Editing a helical minibinder against a Natronococcus HTH deoR-type domain-containing protein

The starting design was a 70-residue minibinder that laid two helices against its target, an HTH deoR-type domain-containing protein from Natronococcus. All structures and outcomes described here were computed, and none was measured in a laboratory.

Target sequence: MHSELRVRRYTLWKRYILEGDTYSEVITELADEYEVTEDTIRNDLTTMEEWLPKLYRAREVHEASALLALQENRHRLQQMAGEAREAEALDLELRIRKELTRTLNREEELTPAVDFTPEQDRMGALLEEMDQS

Starting binder sequence: SMSPAERRFLRQLYPLIRQLIKQILRDKRDDEALADASPEAKAASEERGKRIRRSLARQINRAYLRYLNA

Predicted starting complex, target first:
């Protein structure tokens, strides 16, 4: 997959699916941002079966997606551990913190393999925003 | 050369993508049908679509996490 094409399709996935932009907003804004026709963006959306599996299988996107998934899981486990501690459910808190440790170890295994970019920082923020809704 | 874990992931992923495409087509039809609707009706429709897309994305991410942990 061409890297520029991959970035556009990843951005589409992020904005439309994760950020929850409306159909009209994502079509207009991405067509303008990437200097393509609106039909090109509409085709990306309806052909997702052709490229999304490839995006998850690409090493760079696979590792970035894995890191973001692990970061989302870490954030939720941190929240759950705090709630368990406040409720004085200490056995539950211990189980949550054991899983938190496994997640942190996995994140550390992936961090050197992933280029840090502004897109990576935005994904973490968006996943936290999704949890607030 | 595809591992059993990767094959299992793709088997879970494709049905979820198909459900997501169905929702995308519904979002398109709703956007067109509600072009003249009140802001409140538009917002309600957009929020329902957003919830469904996020639910499917979470299912995809859970399937992906299972693949990573396999």
């Amino acid at each position: 997959m061409h890297s520029e094409l991959r970035v556009r399709r990843y951005t589409l996935w992020k904005r439309y699916i994760l950020e929850g932009d409306t159909y009209s907003e994502v079509i207009t804004e991405l067509a303008d941002e990437y200097e393509v026709t609106e039909d090109t963006i509409r085709n990306d959306l309806t052909t997702m079966e052709e490229w999304l599996p490839k995006l998850y299988r690409a090493r760079e996107v696979h590792e970035a997606s894995a890191l973001l998934a692990l970061q989302e899981n870490r954030h939720r486990l941190q929240q759950m551990a705090g709630e368990a501690r406040e409720a004085e459910a200490l056995d539950l808190e211990l189980r949550i913190r054991k899983e938190l440790t496994r997640t942190l170890n996995r994140e550390e295994e992936l961090t050197p393999a992933v280029d840090f970019t502004p897109e990576q920082d935005r994904m973490g923020a968006l996943l936290e925003e999704m949890d607030q809704s | 050369s595809m591992s059993p874990a990767e094959r299992r992931f793709l088997r879970q992923l494709y049905p979820l993508i198909r459900q997501l495409i169905k929702q995308i087509l519904r979002d398109k039809r709703d956007d067109e049908a509600l072009a003249d609707a009140s802001p409140e009706a538009k917002a309600a429709s957009e929020e329902r679509g957003k919830r469904i897309r996020r639910s499917l994305a979470r299912q995809i991410n859970r399937a992906y996490l299972r693949y990573l942990n396999a």

The binder's first helix ran from target Arg57 and Tyr56, past Pro53 and Glu49, to Tyr23. Its second helix returned over the target's loop at Gly20 to Thr22 and reached Tyr56 and His62. Each step applied its edits to the running best, initially this design. Edits always refer to binder residues.

Step 1. The variant with p.Ile17Met, p.Arg18Tyr and p.Tyr64Ile showed greatly reduced predicted binding. Binder Ile17 had nestled among target Met48, Glu49, Leu52 and Pro53, Arg18 had formed a salt bridge with target Glu49, and Tyr64 had hydrogen-bonded to target His62. The replacements could supply neither the charge nor the hydroxyl, but the variant could not be placed reliably, so the cause remained uncertain.

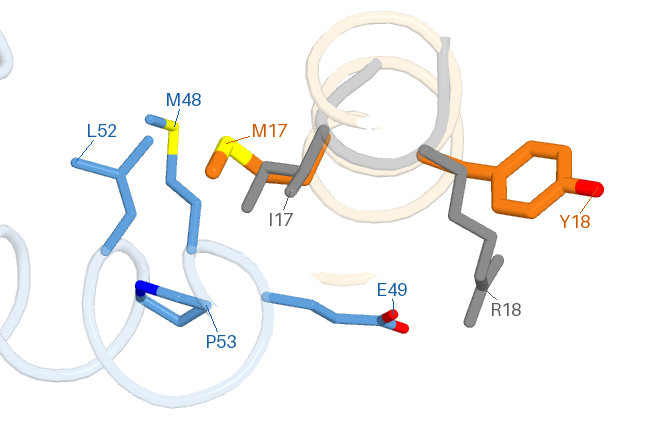
Edits p.Ile17Met and p.Arg18Tyr on the earlier pose, with old side chains gray, new ones orange and target Met48, Glu49, Leu52 and Pro53 blue. Throughout, dashed lines are the polar contacts of just the one model drawn; a bond that most other predictions lack is treated as absent in the text.

Step 2. Together, p.Tyr14Lys and p.Tyr67Ala were expected to weaken the complex. Binder Tyr14 had covered target Glu49 and Pro53, whereas lysine only grazed Glu49 despite its complementary charge. Alanine at 67 lost the contact with target His62. The loss of either aromatic surface could have been responsible.

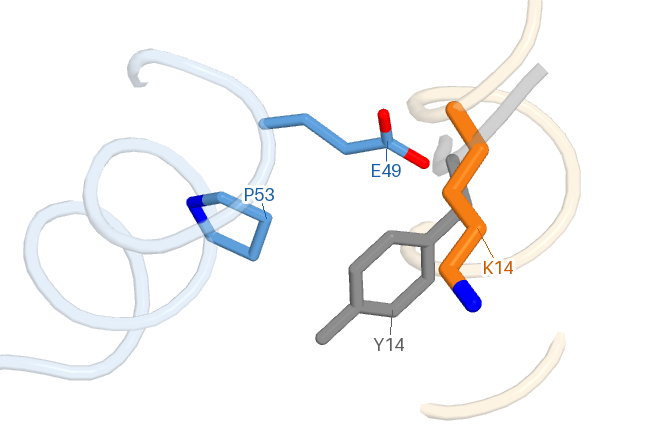
Edit p.Tyr14Lys beside target Glu49 and Pro53.

Step 3. With p.Tyr64Phe and p.Leu68Asp, the binder was predicted to bind far less tightly than the running best. No dependable pose emerged. Phenylalanine lacked the hydroxyl available for bonding to target His62, and aspartate put a charge where leucine had touched target Ala66, two plausible costs that could not be separated.

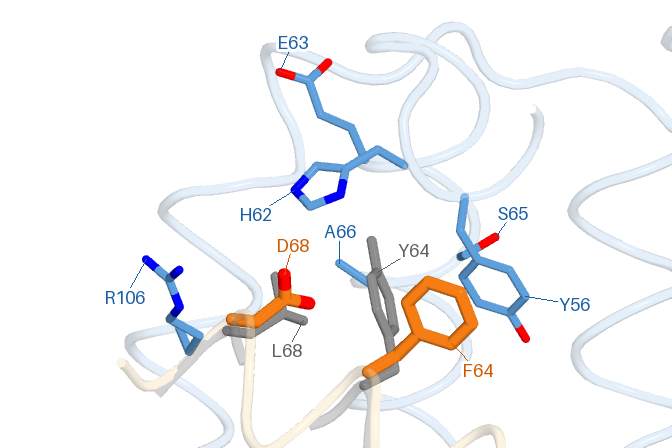
Edits p.Tyr64Phe and p.Leu68Asp on the earlier pose, near target Tyr56, His62 and Ala66.

Step 4. Under p.Glu46Asn and p.Lys50Arg, the modelled interaction was favoured. Asparagine kept the contact with target Thr22, while arginine stayed against target Gly20 and added a hydrogen bond to its backbone. That bond may have helped, as may the removal of a negative charge near an acidic loop. This variant became the running best.

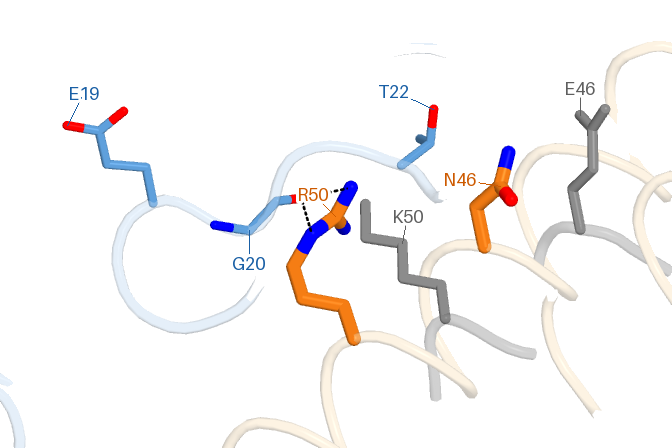
Edits p.Lys50Arg and p.Glu46Asn beside target Glu19, Gly20 and Thr22.

Step 5. The edits p.Phe9Leu and p.Leu65Met left the binder, by prediction, binding much less tightly. Binder Phe9 had rested on target Tyr56, which leucine scarcely reached, and a new contact between binder Leu10 and target Pro53 did not compensate. Position 65 had no lasting target contact in either form, making the lost ring the likelier cause.

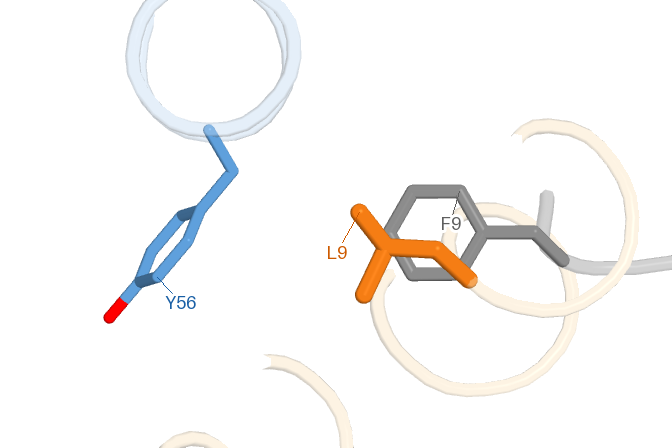
Edit p.Phe9Leu beside target Tyr56.

Step 6. The p.Leu13Phe and p.Arg58His variant showed sharply reduced computed binding. Phenylalanine kept leucine's contact with target Pro53 and also reached target Tyr56, while neither residue at 58 engaged the target steadily. The contacts did not explain the loss.

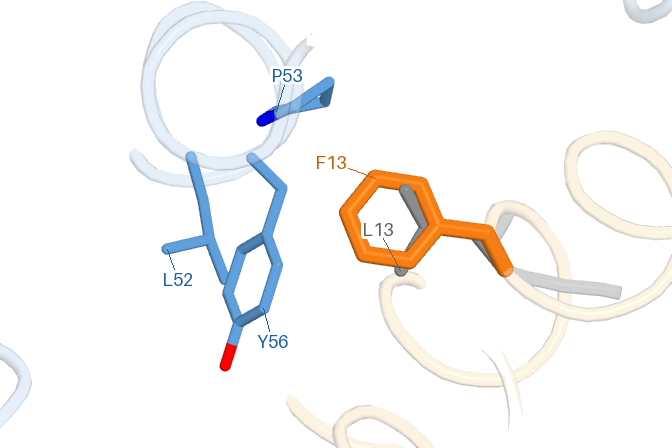
Edit p.Leu13Phe near target Leu52, Pro53 and Tyr56, with the old binder laid onto the new pose.

Step 7. Combining p.Glu6Pro, p.Asp31Leu and p.Arg58Pro was expected to weaken the complex severely. The variant's placement was unreliable. It gave up the groups behind Glu6's salt bridge to target Arg57 and Asp31's hydrogen bond to target Ser24. It also put proline, which lacks a backbone amide hydrogen, into both helices, possibly distorting the binder itself.

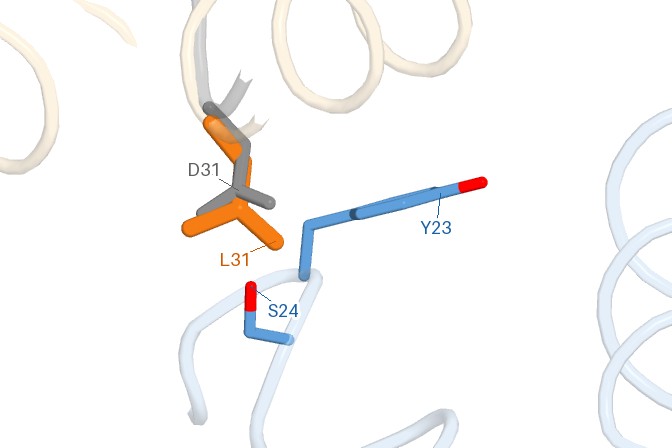
Edit p.Asp31Leu on the earlier pose, beside target Tyr23 and Ser24.

Step 8. Carrying p.Phe9Gly, p.Arg54Gln and p.Ala57Phe, the binder was predicted to hold the target far less tightly than the running best. Binder Arg54 had only brushed target residues 17 to 20, and Ala57 target Trp13 and Ile17. Glycine removed the ring that met target Tyr56, and phenylalanine at 57 may have crowded the interface, although no trustworthy pose confirmed this.

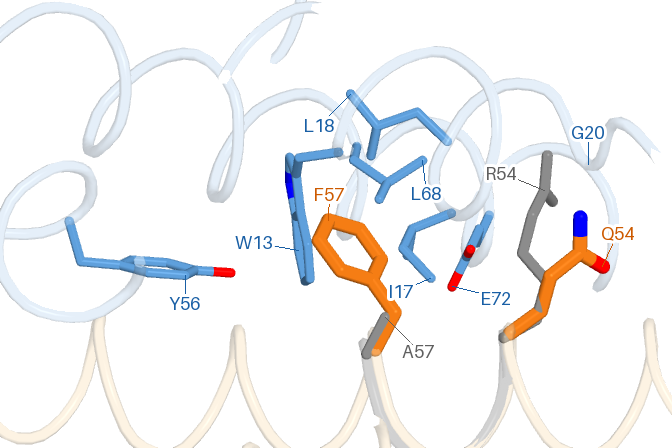
Edits p.Arg54Gln and p.Ala57Phe on the earlier pose, near target Trp13, Ile17, Leu18 and Gly20.

Step 9. With p.Glu6Asp and p.Tyr64Phe, the predicted interaction was disfavoured. Aspartate preserved the salt bridge to target Arg57. Phenylalanine still lay on target Tyr56 and reached target Met123, but the hydrogen bond to target His62 disappeared and the binder shifted. This suggested a role for the tyrosine hydroxyl, though the shorter acid may also have mattered.

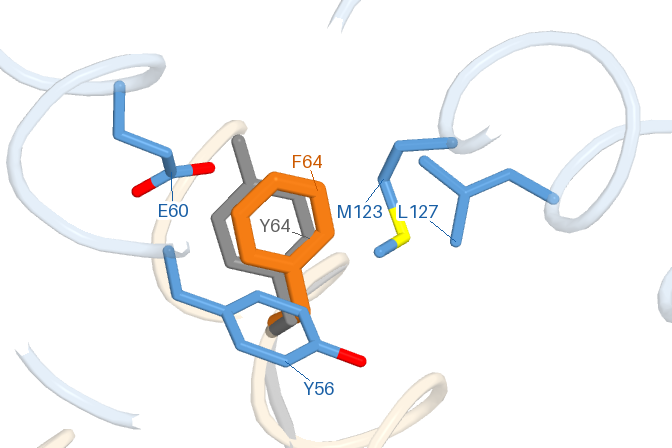
Edit p.Tyr64Phe near target Tyr56 and Met123, with the old binder laid onto the new pose.

Step 10. The pair p.Leu10Met and p.Lys28Gln left the binder binding more tightly in the prediction. Leucine had by now only skimmed target Pro53, whereas the longer, flexible methionine lay against both Pro53 and Arg57. Glutamine kept lysine's contact with target Tyr23. The fuller packing may have outweighed the loss of hydrogen bonds from binder Asp31 to target Ser24 and binder Arg50 to target Gly20. Both edits passed into the running best.

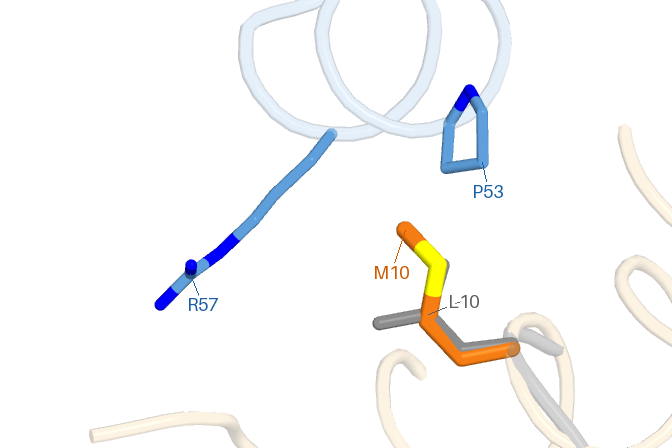
Edit p.Leu10Met beside target Pro53 and Arg57, with the old binder laid onto the new pose.

Step 11. The variant with p.Ile21Leu, p.Arg54Leu and p.Ala57Gly showed improved predicted binding. Binder Leu21 settled on target Thr46, which isoleucine had only grazed. Leu54 traded arginine's hydrogen bond to the backbone of target Leu18 for packing along Leu18, Glu19 and Gly20. Gly57, like alanine, made only glancing contact. Elsewhere, binder Arg53 gained a bond to the target Gly20 backbone, and binder Ile17 lost target Met48. The second helix may have fitted the loop more closely, but no single edit could be credited. All three joined the running best.

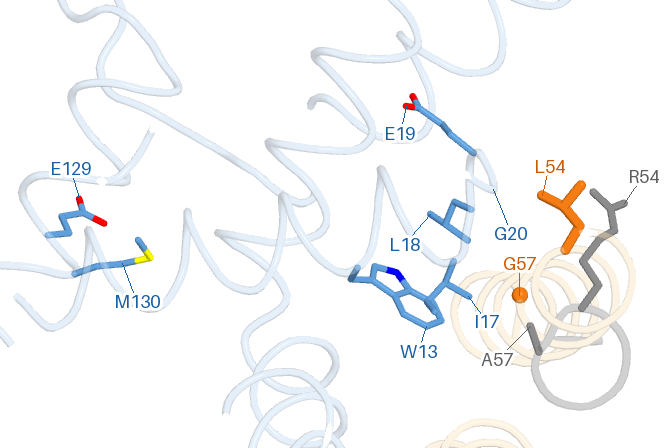
Edits p.Arg54Leu and p.Ala57Gly near target Trp13, Ile17, Leu18, Glu19 and Gly20.

Step 12. Together, p.Tyr14Phe, p.Leu25Arg and p.Ile60Val were expected to leave the complex essentially unchanged. Phenylalanine held target Pro53 but no longer packed against Glu49, valine kept isoleucine's contacts with target Trp13 and Tyr56, and arginine lost only a faint touch on target Thr46. The main nonpolar contacts apparently sufficed. The edits were not retained.

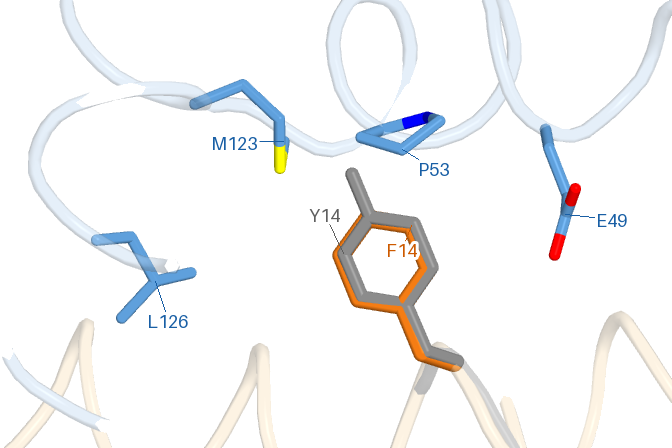
Edit p.Tyr14Phe near target Glu49 and Pro53, with the old binder laid onto the new pose.

Step 13. With p.Tyr14Phe, p.Ala41Val and p.Ile60Val, the binder was predicted to bind about as tightly as the running best, which stayed in place. Val60 behaved as before, and position 41 remained clear of the target. Phe14 now met target Glu49 and Pro53 along with Met123, Leu127 and Met130, and binder Met2, Arg7 and Met10 also reached the target's C-terminal region. These extra contacts brought no evident benefit.

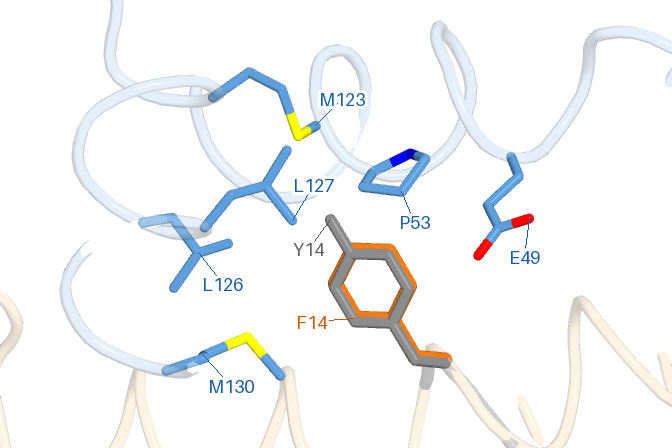
Edit p.Tyr14Phe among target Glu49, Pro53, Met123, Leu127 and Met130, with the old binder laid onto the new pose.

Step 14. Under p.Gln28Asn and p.Arg53Glu, the computed interaction was strongly disfavoured. Binder Arg53 had donated hydrogen bonds to the backbone of target Tyr16, Gly20 and Asp21. Glutamate, unable to donate to carbonyls, bonded only to Tyr16, and the shorter Asn28 lost target Tyr23. The pose moved, and binder Asp27 lost its hold on both target tyrosines. The charge reversal was a plausible main cause, though it was not isolated.

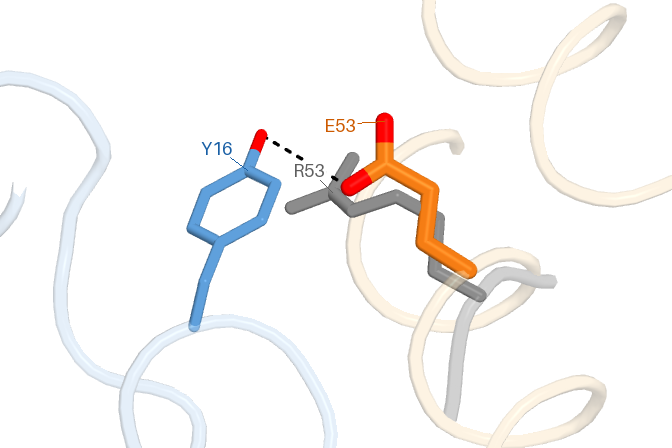
Edit p.Arg53Glu beside target Tyr16, with the old binder laid onto the new pose.

Step 15. The edits p.Phe9Tyr and p.Met10Glu left the binder with weaker predicted binding. Tyrosine kept the contact with target Tyr56 and added Arg57. Glutamate, however, lost methionine's packing on target Pro53 and Arg57 and formed no steady salt bridge in exchange. Position 10 therefore seemed better served by a nonpolar chain.

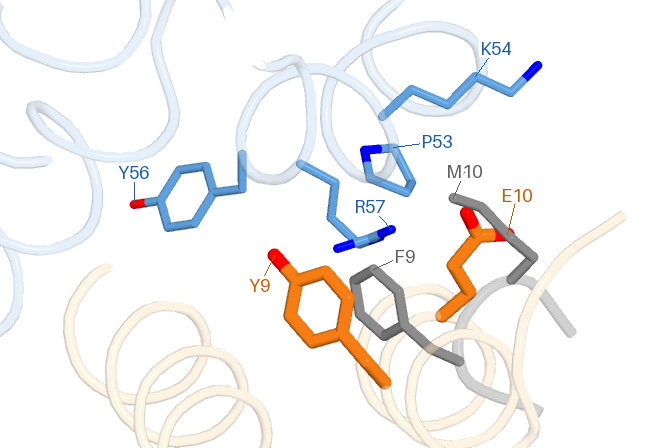
Edits p.Met10Glu and p.Phe9Tyr near target Pro53, Tyr56 and Arg57.

Step 16. The p.Phe9Lys, p.Arg18Gly and p.Asp27Pro variant showed greatly reduced modelled binding. It removed the ring against target Tyr56, the salt bridge to target Glu49 and the acid bonded to target Tyr16. Glycine and proline may also have destabilised the first helix. Without a credible pose, these effects could not be ranked.

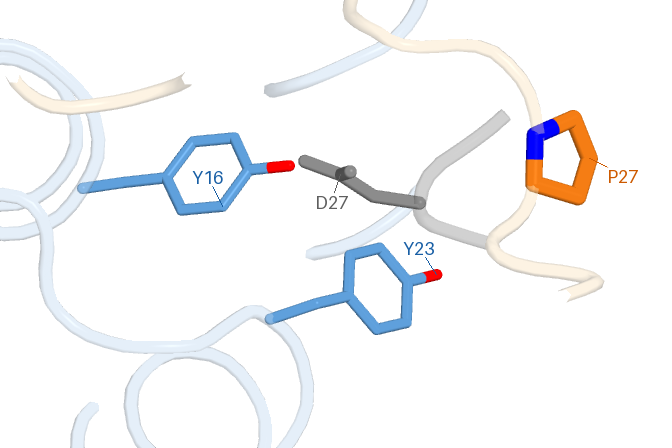
Edit p.Asp27Pro on the earlier pose, beside target Tyr16 and Tyr23.

Step 17. Combining p.Arg18Asn and p.Gly57Met was expected to weaken the complex greatly. Asparagine, short and neutral, lost target Glu49, while methionine pressed against target Ile17, which glycine had barely met. The binder shifted, separating its Phe9, Leu13 and Tyr14 from target Tyr56, Pro53 and Glu49, respectively. The missing salt bridge, the added bulk or both may have displaced it.

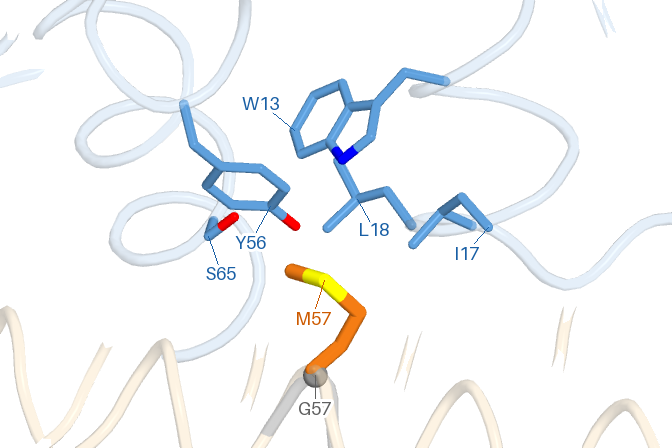
Edit p.Gly57Met near target Trp13, Ile17 and Leu18, with the old binder laid onto the new pose.

Step 18. Carrying p.Gln28Arg, p.Ile60Met and p.Tyr64Trp, the binder was predicted to bind less tightly than the running best. Arginine still lay on target Tyr23, but methionine lost isoleucine's packing on target Trp13 and Tyr56. Tryptophan kept Tyr56 while exchanging target His62 for Glu63. Binder Glu6 also came near target Glu60, so repulsion may have compounded a poorer fit.

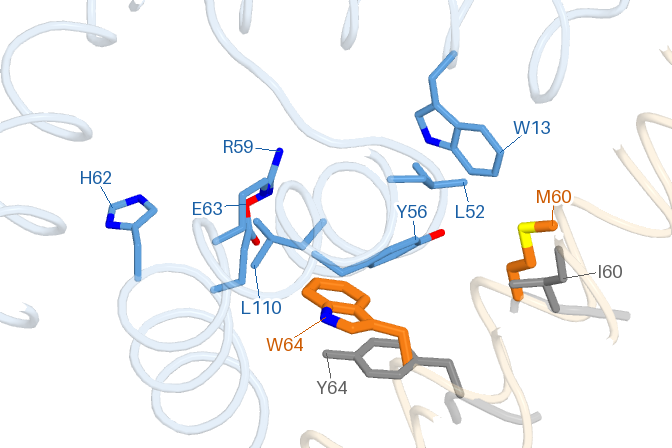
Edits p.Tyr64Trp and p.Ile60Met near target Trp13, Tyr56, His62 and Glu63.

Step 19. With p.Glu40Ala and p.Asn61Glu, the predicted interaction was essentially unaffected. Position 40 had no stable target contact either way. Glutamate preserved asparagine's hydrogen bond to target Tyr56 and added contact with target Leu18, suggesting that either polar group could serve. The edits were not carried forward.

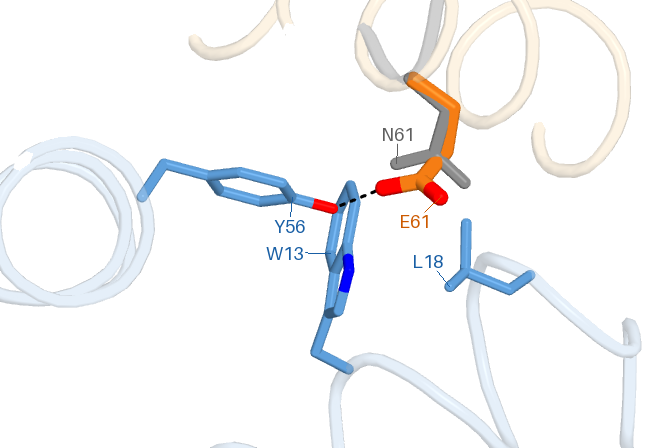
Edit p.Asn61Glu near target Trp13, Leu18 and Tyr56, with the old binder laid onto the new pose.

The best design overall came from step 11 and carried p.Leu10Met, p.Ile21Leu, p.Lys28Gln, p.Glu46Asn, p.Lys50Arg, p.Arg54Leu and p.Ala57Gly. It was predicted to bind far better than the start, with a confidently modelled interface.

Final binder sequence: SMSPAERRFMRQLYPLIRQLLKQILRDQRDDEALADASPEAKAASNERGRRIRLSLGRQINRAYLRYLNA

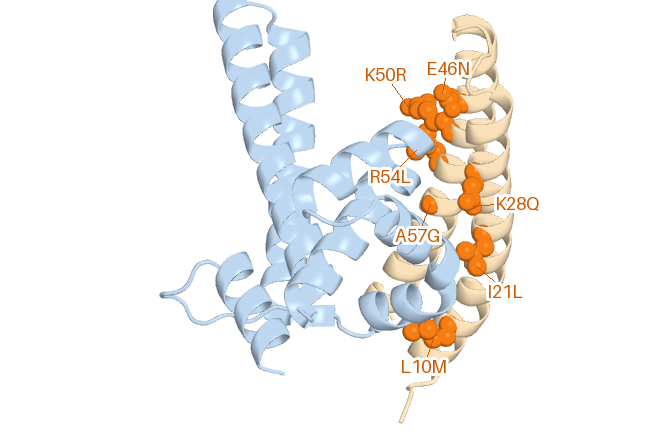
The final complex, with the target pale blue, the binder pale orange and side chains that differ from the start as orange spheres.

Since edits always came in groups, preferences at single positions remained inferences. Around target Pro53, Tyr56 and Arg57, the predictions favoured a largely nonpolar binder surface: phenylalanine at 9, methionine at 10, leucine at 13, tyrosine or phenylalanine at 14, and isoleucine or valine at 60. Binder Ile17, Leu20, Leu21 and Ile24 extended that surface toward target Trp13, Tyr16 and Thr46. At the target's loop, the favoured arrangement was binder Arg53 bonding to the backbone, with Asn46, Arg50 and Leu54 alongside and a very small residue at 57.

The predictions also favoured keeping binder Arg18 opposite target Glu49, an acid at 6 opposite target Arg57, Asp27 by target Tyr16, a hydrogen-bonding residue at 61 by target Tyr56, and Tyr64 against target Tyr56 and His62. They argued against losing the rings at 9 or 14, placing an acid at 10 or 53, adding bulk at 57, or introducing proline into the helices.